The target is a cupin type-2 domain-containing protein from an unclassified member of the Chitinophagaceae. Its site is a patch of strands and loops, met by a helical minibinder of 87 residues.

Target sequence: MRSSIIFLIIFTLCTISCKHKDNSIKDKSPAVKELPDTSFWNKAVSKFDTSNYVIQLKHMQEFYDVPGEFGYIGEGKDYGFSSLSFILTNTQPNGGPPLHVHKSEEAHILHEGSILYTMGDKTFTATGPYIVRIPAGVPHTFLNTGDKELHLTAAFPTNVISYTELGRNPLVKDTSVYKKKHKHNSQHN

Starting binder: MLDPLEFYNVVREKLRDVDDPDEVLEILAEHLKANKGEGLEQKIDLVHALAAQYAAGNPTGDDEEDAELEAYLDEAVEELAEEVRED

Computed backbone of the complex, before any changes:
């Protein structure tokens, strides 16, 4: 009579080392008194050859917003899209963009992490994996409430991203981040 | 005077049950004129957004009529914005 054969042995152990070294780029405070209109959104790194189907992030325009919100802007008109644009972020813990609005709707896609949103008169937390819908013309912002850098993807149904900055992120509690000067690593095209 | 987020939220609530586009324009004009000053260009952009949200929320089922409403409101808001900038 056989009763059990389970020998799956596997144990162990691999809990190796979770010492993560935080090599995140420290926030780069913009020129403090006012953020640029949309001028850095229009600064292309180089003319893209639209015969290429792969758009590498290193060839996209970079951006940085105080506190700790940086990444890559892909206005689709610069990359051979007729009706799509994207933003891909490296949002640091306690990082997020200014309060702002777009004329088009926007989708946020997050695989891992937690983000606190303000969207019109609502404030809520979303934990990945998710898609968040941002209706056209609704003022919004967010904050990474986790302890790890997150990578948010934004998608727009237009090849030009409209953007109106409305003011400071109201979710940022330590407003001294807006007054500090920080050492930066500048990244250039 | 309201900051841009407060301005948006207050005006959006005032528009919630309005079904006449000309009343929409009256409410937008009243609140924009009452909130001139710092952040005026941001508030003008939000008035455009509120007008567009109204048009999108009141579809007629006919794409041309929907586009005509959107264009009517957008043109009227641009005229309002020019008036408010000059004052």
């Amino acid at each position: 009579m056989r009763s059990s054969i389970i020998f799956l042995i596997i144990f162990t152990l691999c809990t190796i080392s979770c010492k993560h070294k935080d090599n995140s780029i420290k926030d780069k405070s913009p020129a403090v008194k006012e953020l640029p209109d949309t001028s850095f959104w229009n600064k292309a790194v180089s003319k893209f050859d639209t015969s290429n189907y792969v758009i590498q992030l290193k060839h996209m325009q970079e951006f940085y917003d105080v506190p700790g919100e940086f990444g890559y802007i892909g206005e689709g008109k610069d990359y051979g899209f007729s009706s799509l644009s994207f933003i891909l972020t490296n949002t640091q813990p306690n990082g997020g963009p200014p309060l702002h609005v777009h004329k088009s709707e926007e989708a946020h896609i997050l695989h891992e992490g937690s983000i606190l949103y303000t969207m019109g008169d609502k404030t809520f937390t979303a934990t990945g994996p998710y898609i968040v819908r941002i209706p056209a013309g609704v003022p919004h912002t967010f904050l990474n409430t986790g302890d790890k850098e997150l990578h948010l993807t934004a998608a727009f149904p237009t090849n030009v991203i409209s953007y109106t900055e409305l003011g400071r992120n109201p979710l940022v509690k330590d407003t001294s981040v807006y007054k500090k000067k920080h050492k930066h690593n500048s990244q250039h095209n | 005077m309201l900051d841009p987020l407060e301005f948006y939220n207050v005006v959006r609530e005032k528009l919630r049950d309005v079904d006449d586009p000309d009343e929409v324009l009256e409410i937008l004009a009243e609140h924009l004129k009452a909130n001139k000053g710092e952040g005026l260009e941001q508030k003008i952009d939000l008035v455009h957004a509120l007008a567009a949200q109204y048009a999108a929320g009141n579809p007629t089922g006919d794409d041309e009529e929907d586009a005509e409403l959107e264009a009517y409101l957008d043109e009227a808001v641009e005229e309002l914005a020019e008036e408010v900038r000059e004052d």

All structures and binding changes here come from computer prediction, not laboratory measurement.

## Round 1

Problem: Binder Asn9, in helix 1, rests against target Asp121 and hydrogen-bonds to its backbone. What does the mutation N9D do?

Solution: Predicted affinity falls sharply, and no reliable pose emerges. The new carboxylate is probably repelled by Asp121. Asn9 stays.

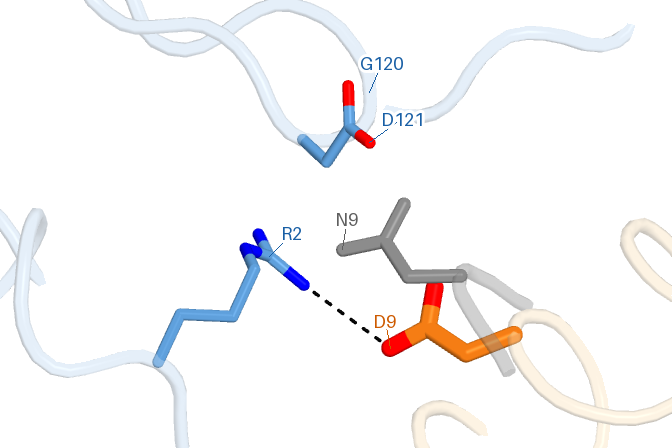
N9D near target Arg2, Gly120 and Asp121, with the old side chain gray, the new one orange and target residues blue. These views use one predicted model apiece and draw its polar contacts as dashes; a bond that most other predictions lack is treated as absent in the text.

## Round 2

Problem: In binder helix 3, Gln53 hydrogen-bonds to the backbone of target Ala136 and Gly137, while Tyr54 makes no lasting contact. How do Q53R and Y54W fare together?

Solution: Predicted binding is stronger, and both mutations are kept. Arg53 lies against target Gly137 and Val138; Trp54 has no consistent partner. As the binder shifts, its Tyr8 and Gln42 gain hydrogen bonds to the backbone of target Gly137 and Glu165, respectively, and its Leu46 meets target Thr164. Binder Leu5 leaves target Pro139, and Asn9 leaves Asp121. The new seating may explain the gain, but neither mutation can be credited alone.

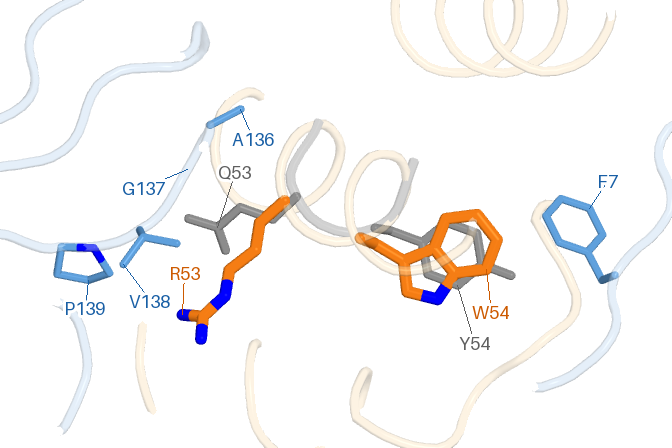
Q53R and Y54W, with target Phe7 and Ala136 through Pro139.

## Round 3

Problem: Binder His48, in helix 3, now leans on target Lys103. What follows from H48D?

Solution: Predicted affinity rises, making this the best design so far. The pose adjusts, and Asp48 keeps the contact while adding a salt bridge to Lys103. Pairing opposite charges is the likely benefit.

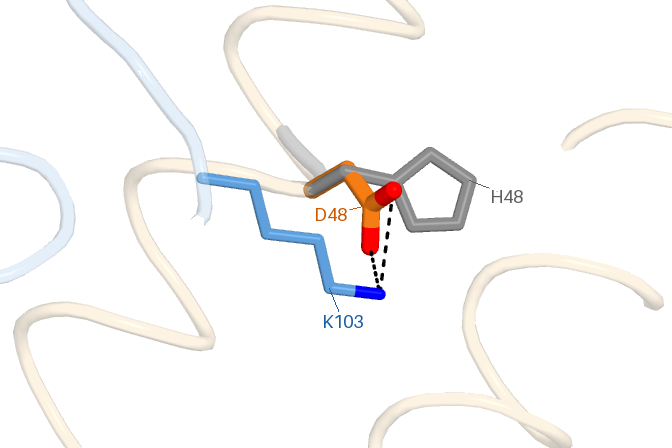
H48D beside target Lys103.

## Round 4

Problem: Binder Ala49, in helix 3, sits against target Val101. What happens with A49H?

Solution: Computed binding goes down steeply, and the binder cannot be placed with confidence. A ring probably does not fit where a methyl group meets the target's strand. Ala49 remains.

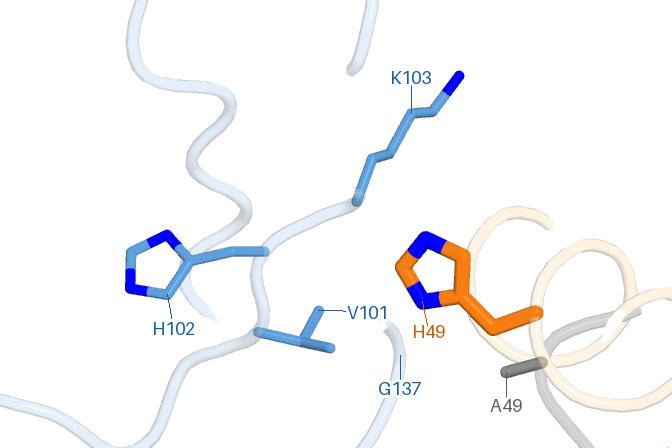
A49H among target Val101, His102, Lys103 and Gly137.

## Round 5

Problem: Binder Arg53 lies along the target loop at Gly137 and Val138. How does R53I compare?

Solution: The variant is predicted to bind far more weakly, so Arg53 stays. Ile53 touches target Lys103 and Gly137 in a shifted pose. Binder Tyr8 gains contact with target Val101, but Ala49 loses it, and Lys103 loses its packing with binder Asp48 and a salt bridge with binder Asp74. The shorter, branched side chain seems to seat the helix less well.

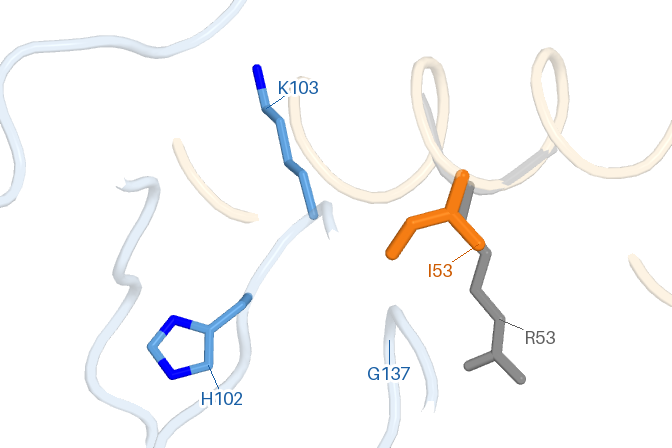
R53I with target His102, Lys103 and Gly137.

## Round 6

Problem: Binder Tyr8, in helix 1, hydrogen-bonds to the backbone of target Gly137 and presses against Pro139 and Leu166. What is the effect of Y8L?

Solution: Predicted affinity decreases greatly, with no dependable pose. Leucine is hydrophobic but lacks the ring and hydroxyl that probably anchor this helix. Tyr8 is retained.

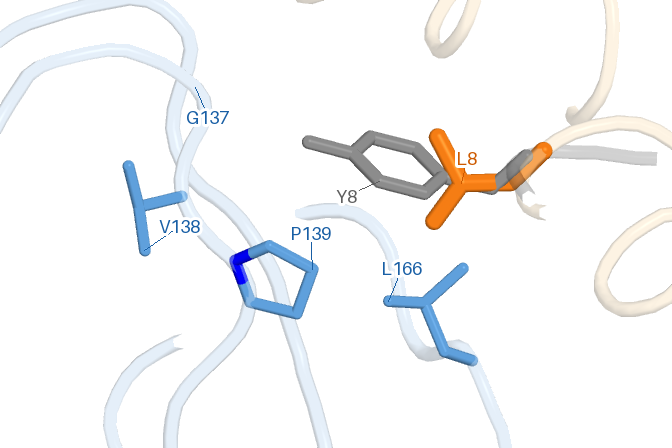
Y8L with target Gly137, Val138, Pro139 and Leu166.

## Round 7

Problem: Binder Ala49 rests its methyl group on target Val101. What does A49R do?

Solution: Predicted binding is much weaker, and no convincing complex forms. As with histidine, crowding is the likely cause, despite arginine's flexibility. Alanine stays.

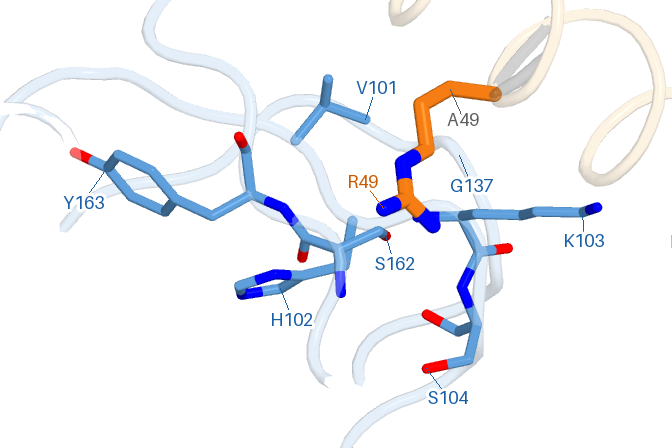
A49R amid target residues including Val101, Lys103 and Tyr163.

## Round 8

Problem: Binder Asp74, in helix 4, forms a salt bridge with target Lys103. How does D74N fare?

Solution: Predicted affinity is essentially unchanged, and Asp74 is kept. Asn74 hydrogen-bonds to Lys103, suggesting that a neutral polar group of similar size can stand in for the charge.

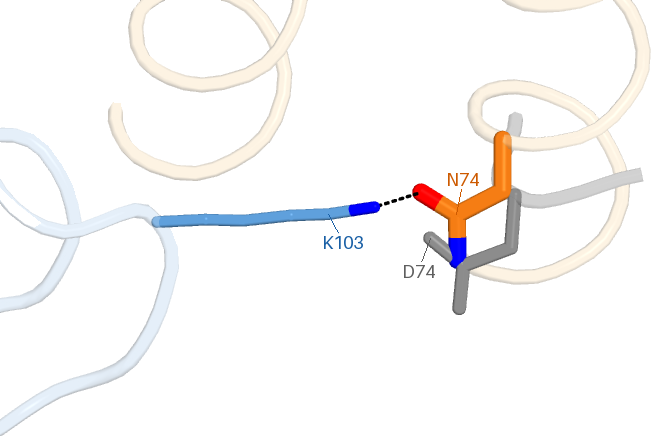
D74N beside target Lys103.

## Round 9

Problem: Binder Tyr8 contacts target Gly137, Pro139 and Leu166, while binder Asp74 pairs with target Lys103. What comes of combining Y8R and D74L?

Solution: Computed binding goes down sharply, leaving no trustworthy pose, and neither mutation is adopted. Losing the aromatic ring, the lysine's polar partner or both could be responsible.

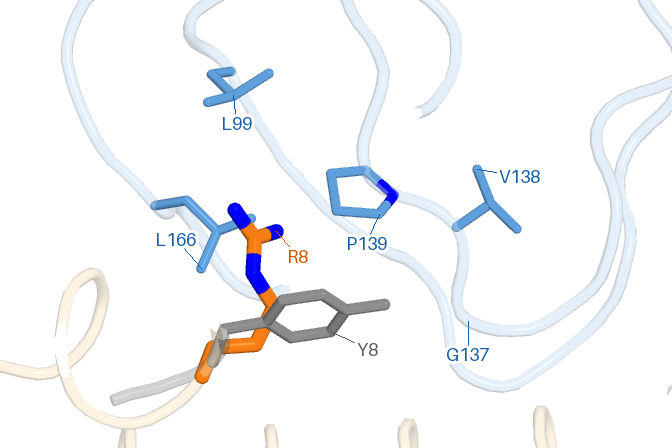
Y8R with target Leu99, Gly137, Val138, Pro139 and Leu166.

## Round 10

Problem: Binder Tyr8 supplies both a hydrogen bond to target Gly137 and packing against Pro139 and Leu166. What happens with Y8Q?

Solution: Predicted affinity falls a long way, and the pose is uncertain. Glutamine can donate hydrogen bonds but, like leucine, apparently cannot replace tyrosine's combination of flat surface and polar tip. Tyr8 stays.

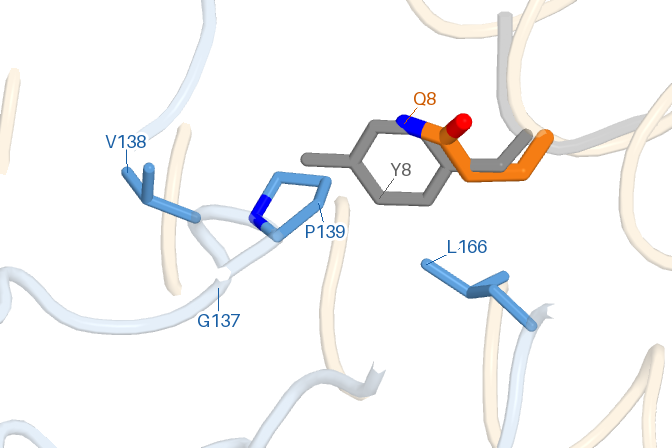
Y8Q with target Gly137, Val138, Pro139 and Leu166.

## Round 11

Problem: Binder Pro4, in helix 1, only grazes target Glu165 and Leu166. What does P4L change?

Solution: The variant is predicted to bind more tightly and becomes the best design so far. Leu4 brushes the same residues just as lightly. The pose moves, and binder Gln42 loses its hydrogen bond to Glu165. These contacts do not explain the gain.

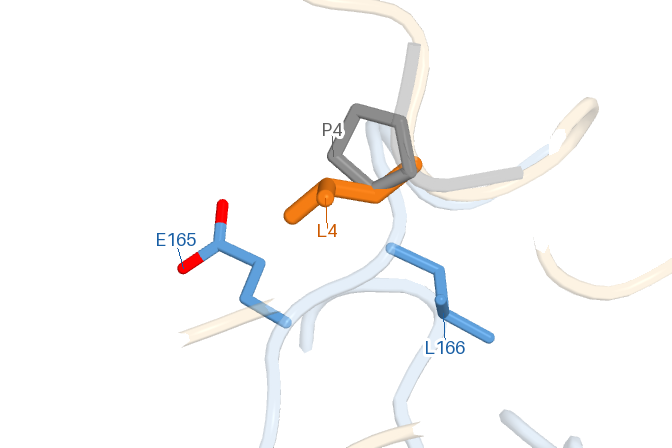
P4L near target Glu165 and Leu166.

## Round 12

Problem: Binder Leu5, in helix 1, nestles against target Leu99 and Leu166. How does L5V compare?

Solution: Predicted binding is weaker, so Leu5 remains. In an altered pose, Val5 touches only Leu166. One carbon shorter, valine probably cannot span both hydrophobic partners.

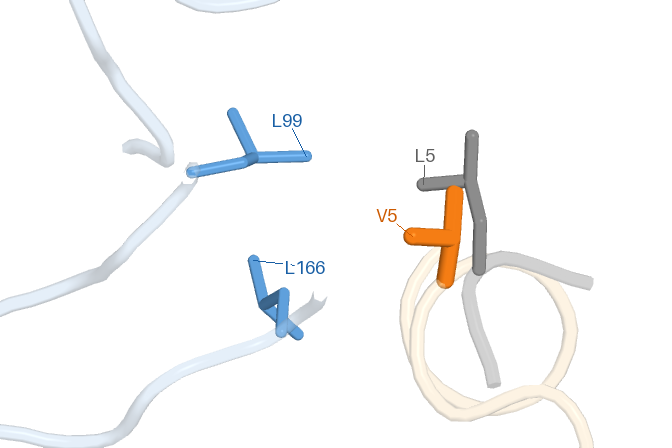
L5V with target Leu99 and Leu166.

## Round 13

Problem: Binder Ala71, in helix 4, has no persistent contact with the target. What follows from A71K?

Solution: Computed binding holds about level, and Ala71 stays. The pose shifts, but Lys71 finds no steady partner either, which probably explains the indifference.

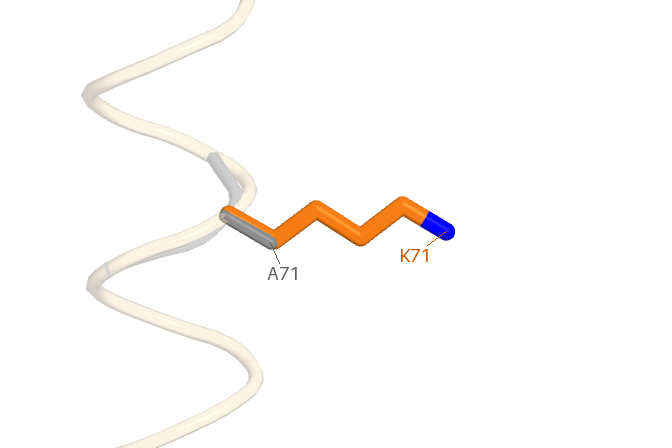
A71K, with no target residue close enough to draw.

## Round 14

Problem: Binder Ala52, in helix 3, touches target Lys103. What does A52F do?

Solution: Predicted affinity decreases steeply, and the mutation is dropped. Phe52 reaches target Lys103 and Ala136, but the binder moves and its Ala49 parts from target Val101. The ring may prop the helix away from the strand.

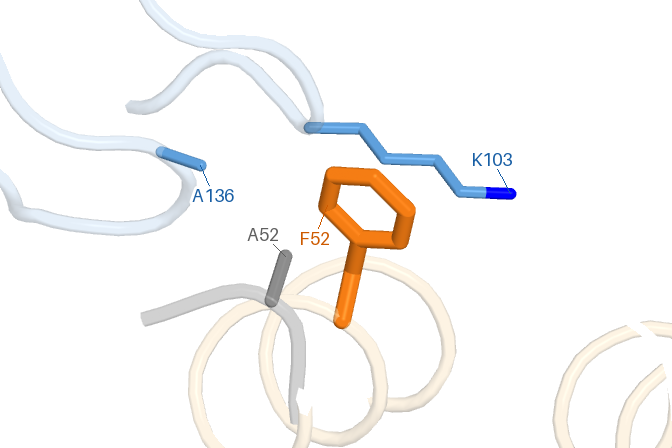
A52F with target Lys103 and Ala136.

## Round 15

Problem: Binder Ala52 meets target Lys103, and binder Arg53 meets target Gly137 and Val138. How do A52S and R53K fare together?

Solution: Predicted binding is far weaker, so neither is kept. Ser52 adds a hydrogen bond to Lys103, and Lys53 retains arginine's partners, yet the pose changes and binder Ala49 again loses target Val101. Even conservative mutations seem able to unseat this helix, though their separate effects are unknown.

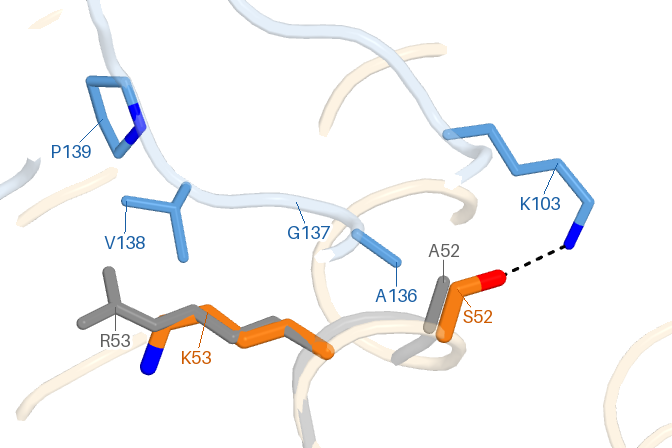
A52S and R53K, with target Lys103 and Ala136 through Pro139.

## Round 16

Problem: Binder Asp74 pairs its charge with target Lys103. What is the effect of D74E?

Solution: Predicted affinity falls, and Asp74 stays. Glu74 keeps the salt bridge and also lies against Lys103 as the binder shifts. Since asparagine is tolerated, length may matter more here than charge.

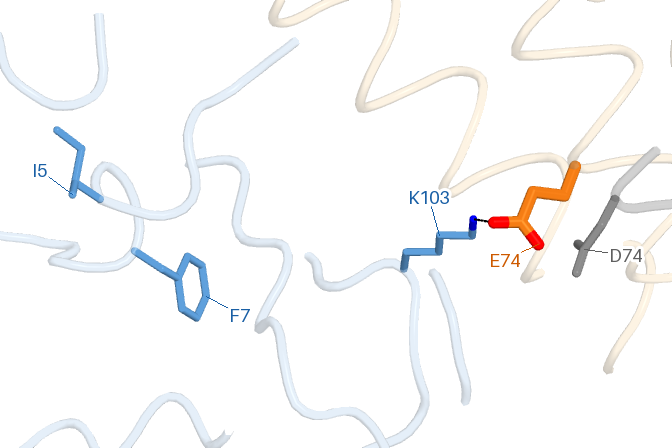
D74E with target Ile5, Phe7 and Lys103.

## Round 17

Problem: The methyl group of binder Ala52 abuts target Lys103. What happens with A52L?

Solution: Computed binding goes down greatly, so Ala52 remains. Leu52 still touches Lys103, but in the shifted pose that lysine trades its salt bridge with binder Asp74 for one with binder Asp45. Binder Ala49 loses target Val101, as in every variant that enlarges position 52, suggesting that helix 3 is displaced.

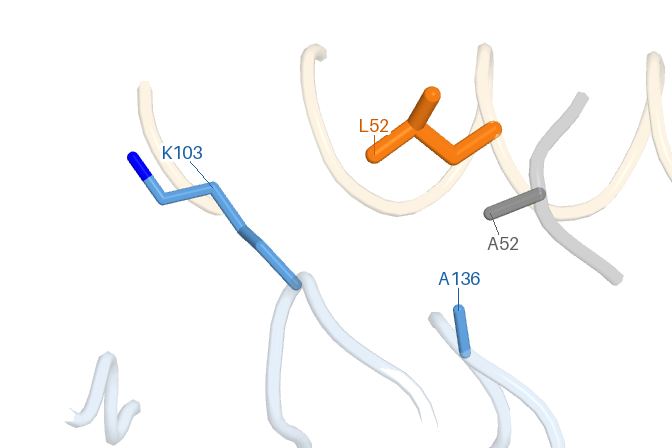
A52L with target Lys103 and Ala136.

## What this target wants

The best design overall carries P4L, H48D, Q53R and Y54W. It is predicted to bind far more tightly than the starting binder, with a confidently modelled interface.

Final binder: MLDLLEFYNVVREKLRDVDDPDEVLEILAEHLKANKGEGLEQKIDLVDALAARWAAGNPTGDDEEDAELEAYLDEAVEELAEEVRED

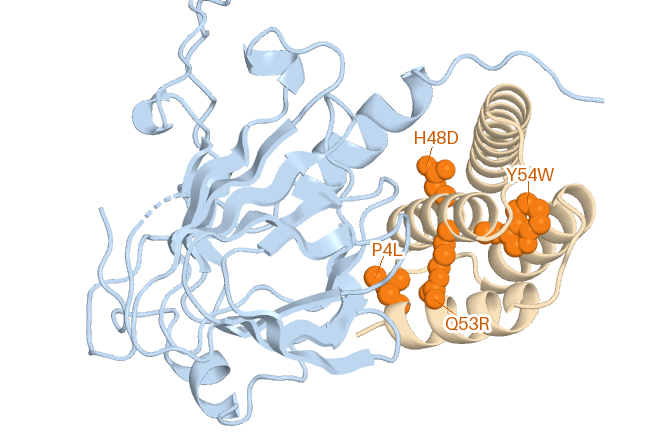
The final complex, with the target pale blue, the binder pale orange and the mutated side chains as orange spheres.

The predictions favor hydrophobic side chains long enough to cover the target's strands: binder Leu5 spans target Leu99 and Leu166, while binder Leu46, never varied, covers target Thr164 and Leu166. Along the target loop from Gly137 to Pro139, they favor tyrosine at binder position 8, offering both a ring and a hydrogen bond, and arginine at 53. Target Lys103 is best met by aspartate at binder position 48 and a short polar partner, aspartate or asparagine, at 74. Leucine at binder position 4 helps for unclear reasons, and the contribution of Trp54 is unresolved.

The predictions also favor alanine at binder positions 49 and 52, apparently letting helix 3 sit close to target Val101 and Lys103. They argue against bulk at either position, and against replacing the binder's Tyr8, shortening its Leu5, lengthening its Asp74 or putting isoleucine at 53. In the starting pose, they also disfavor a negative charge facing target Asp121.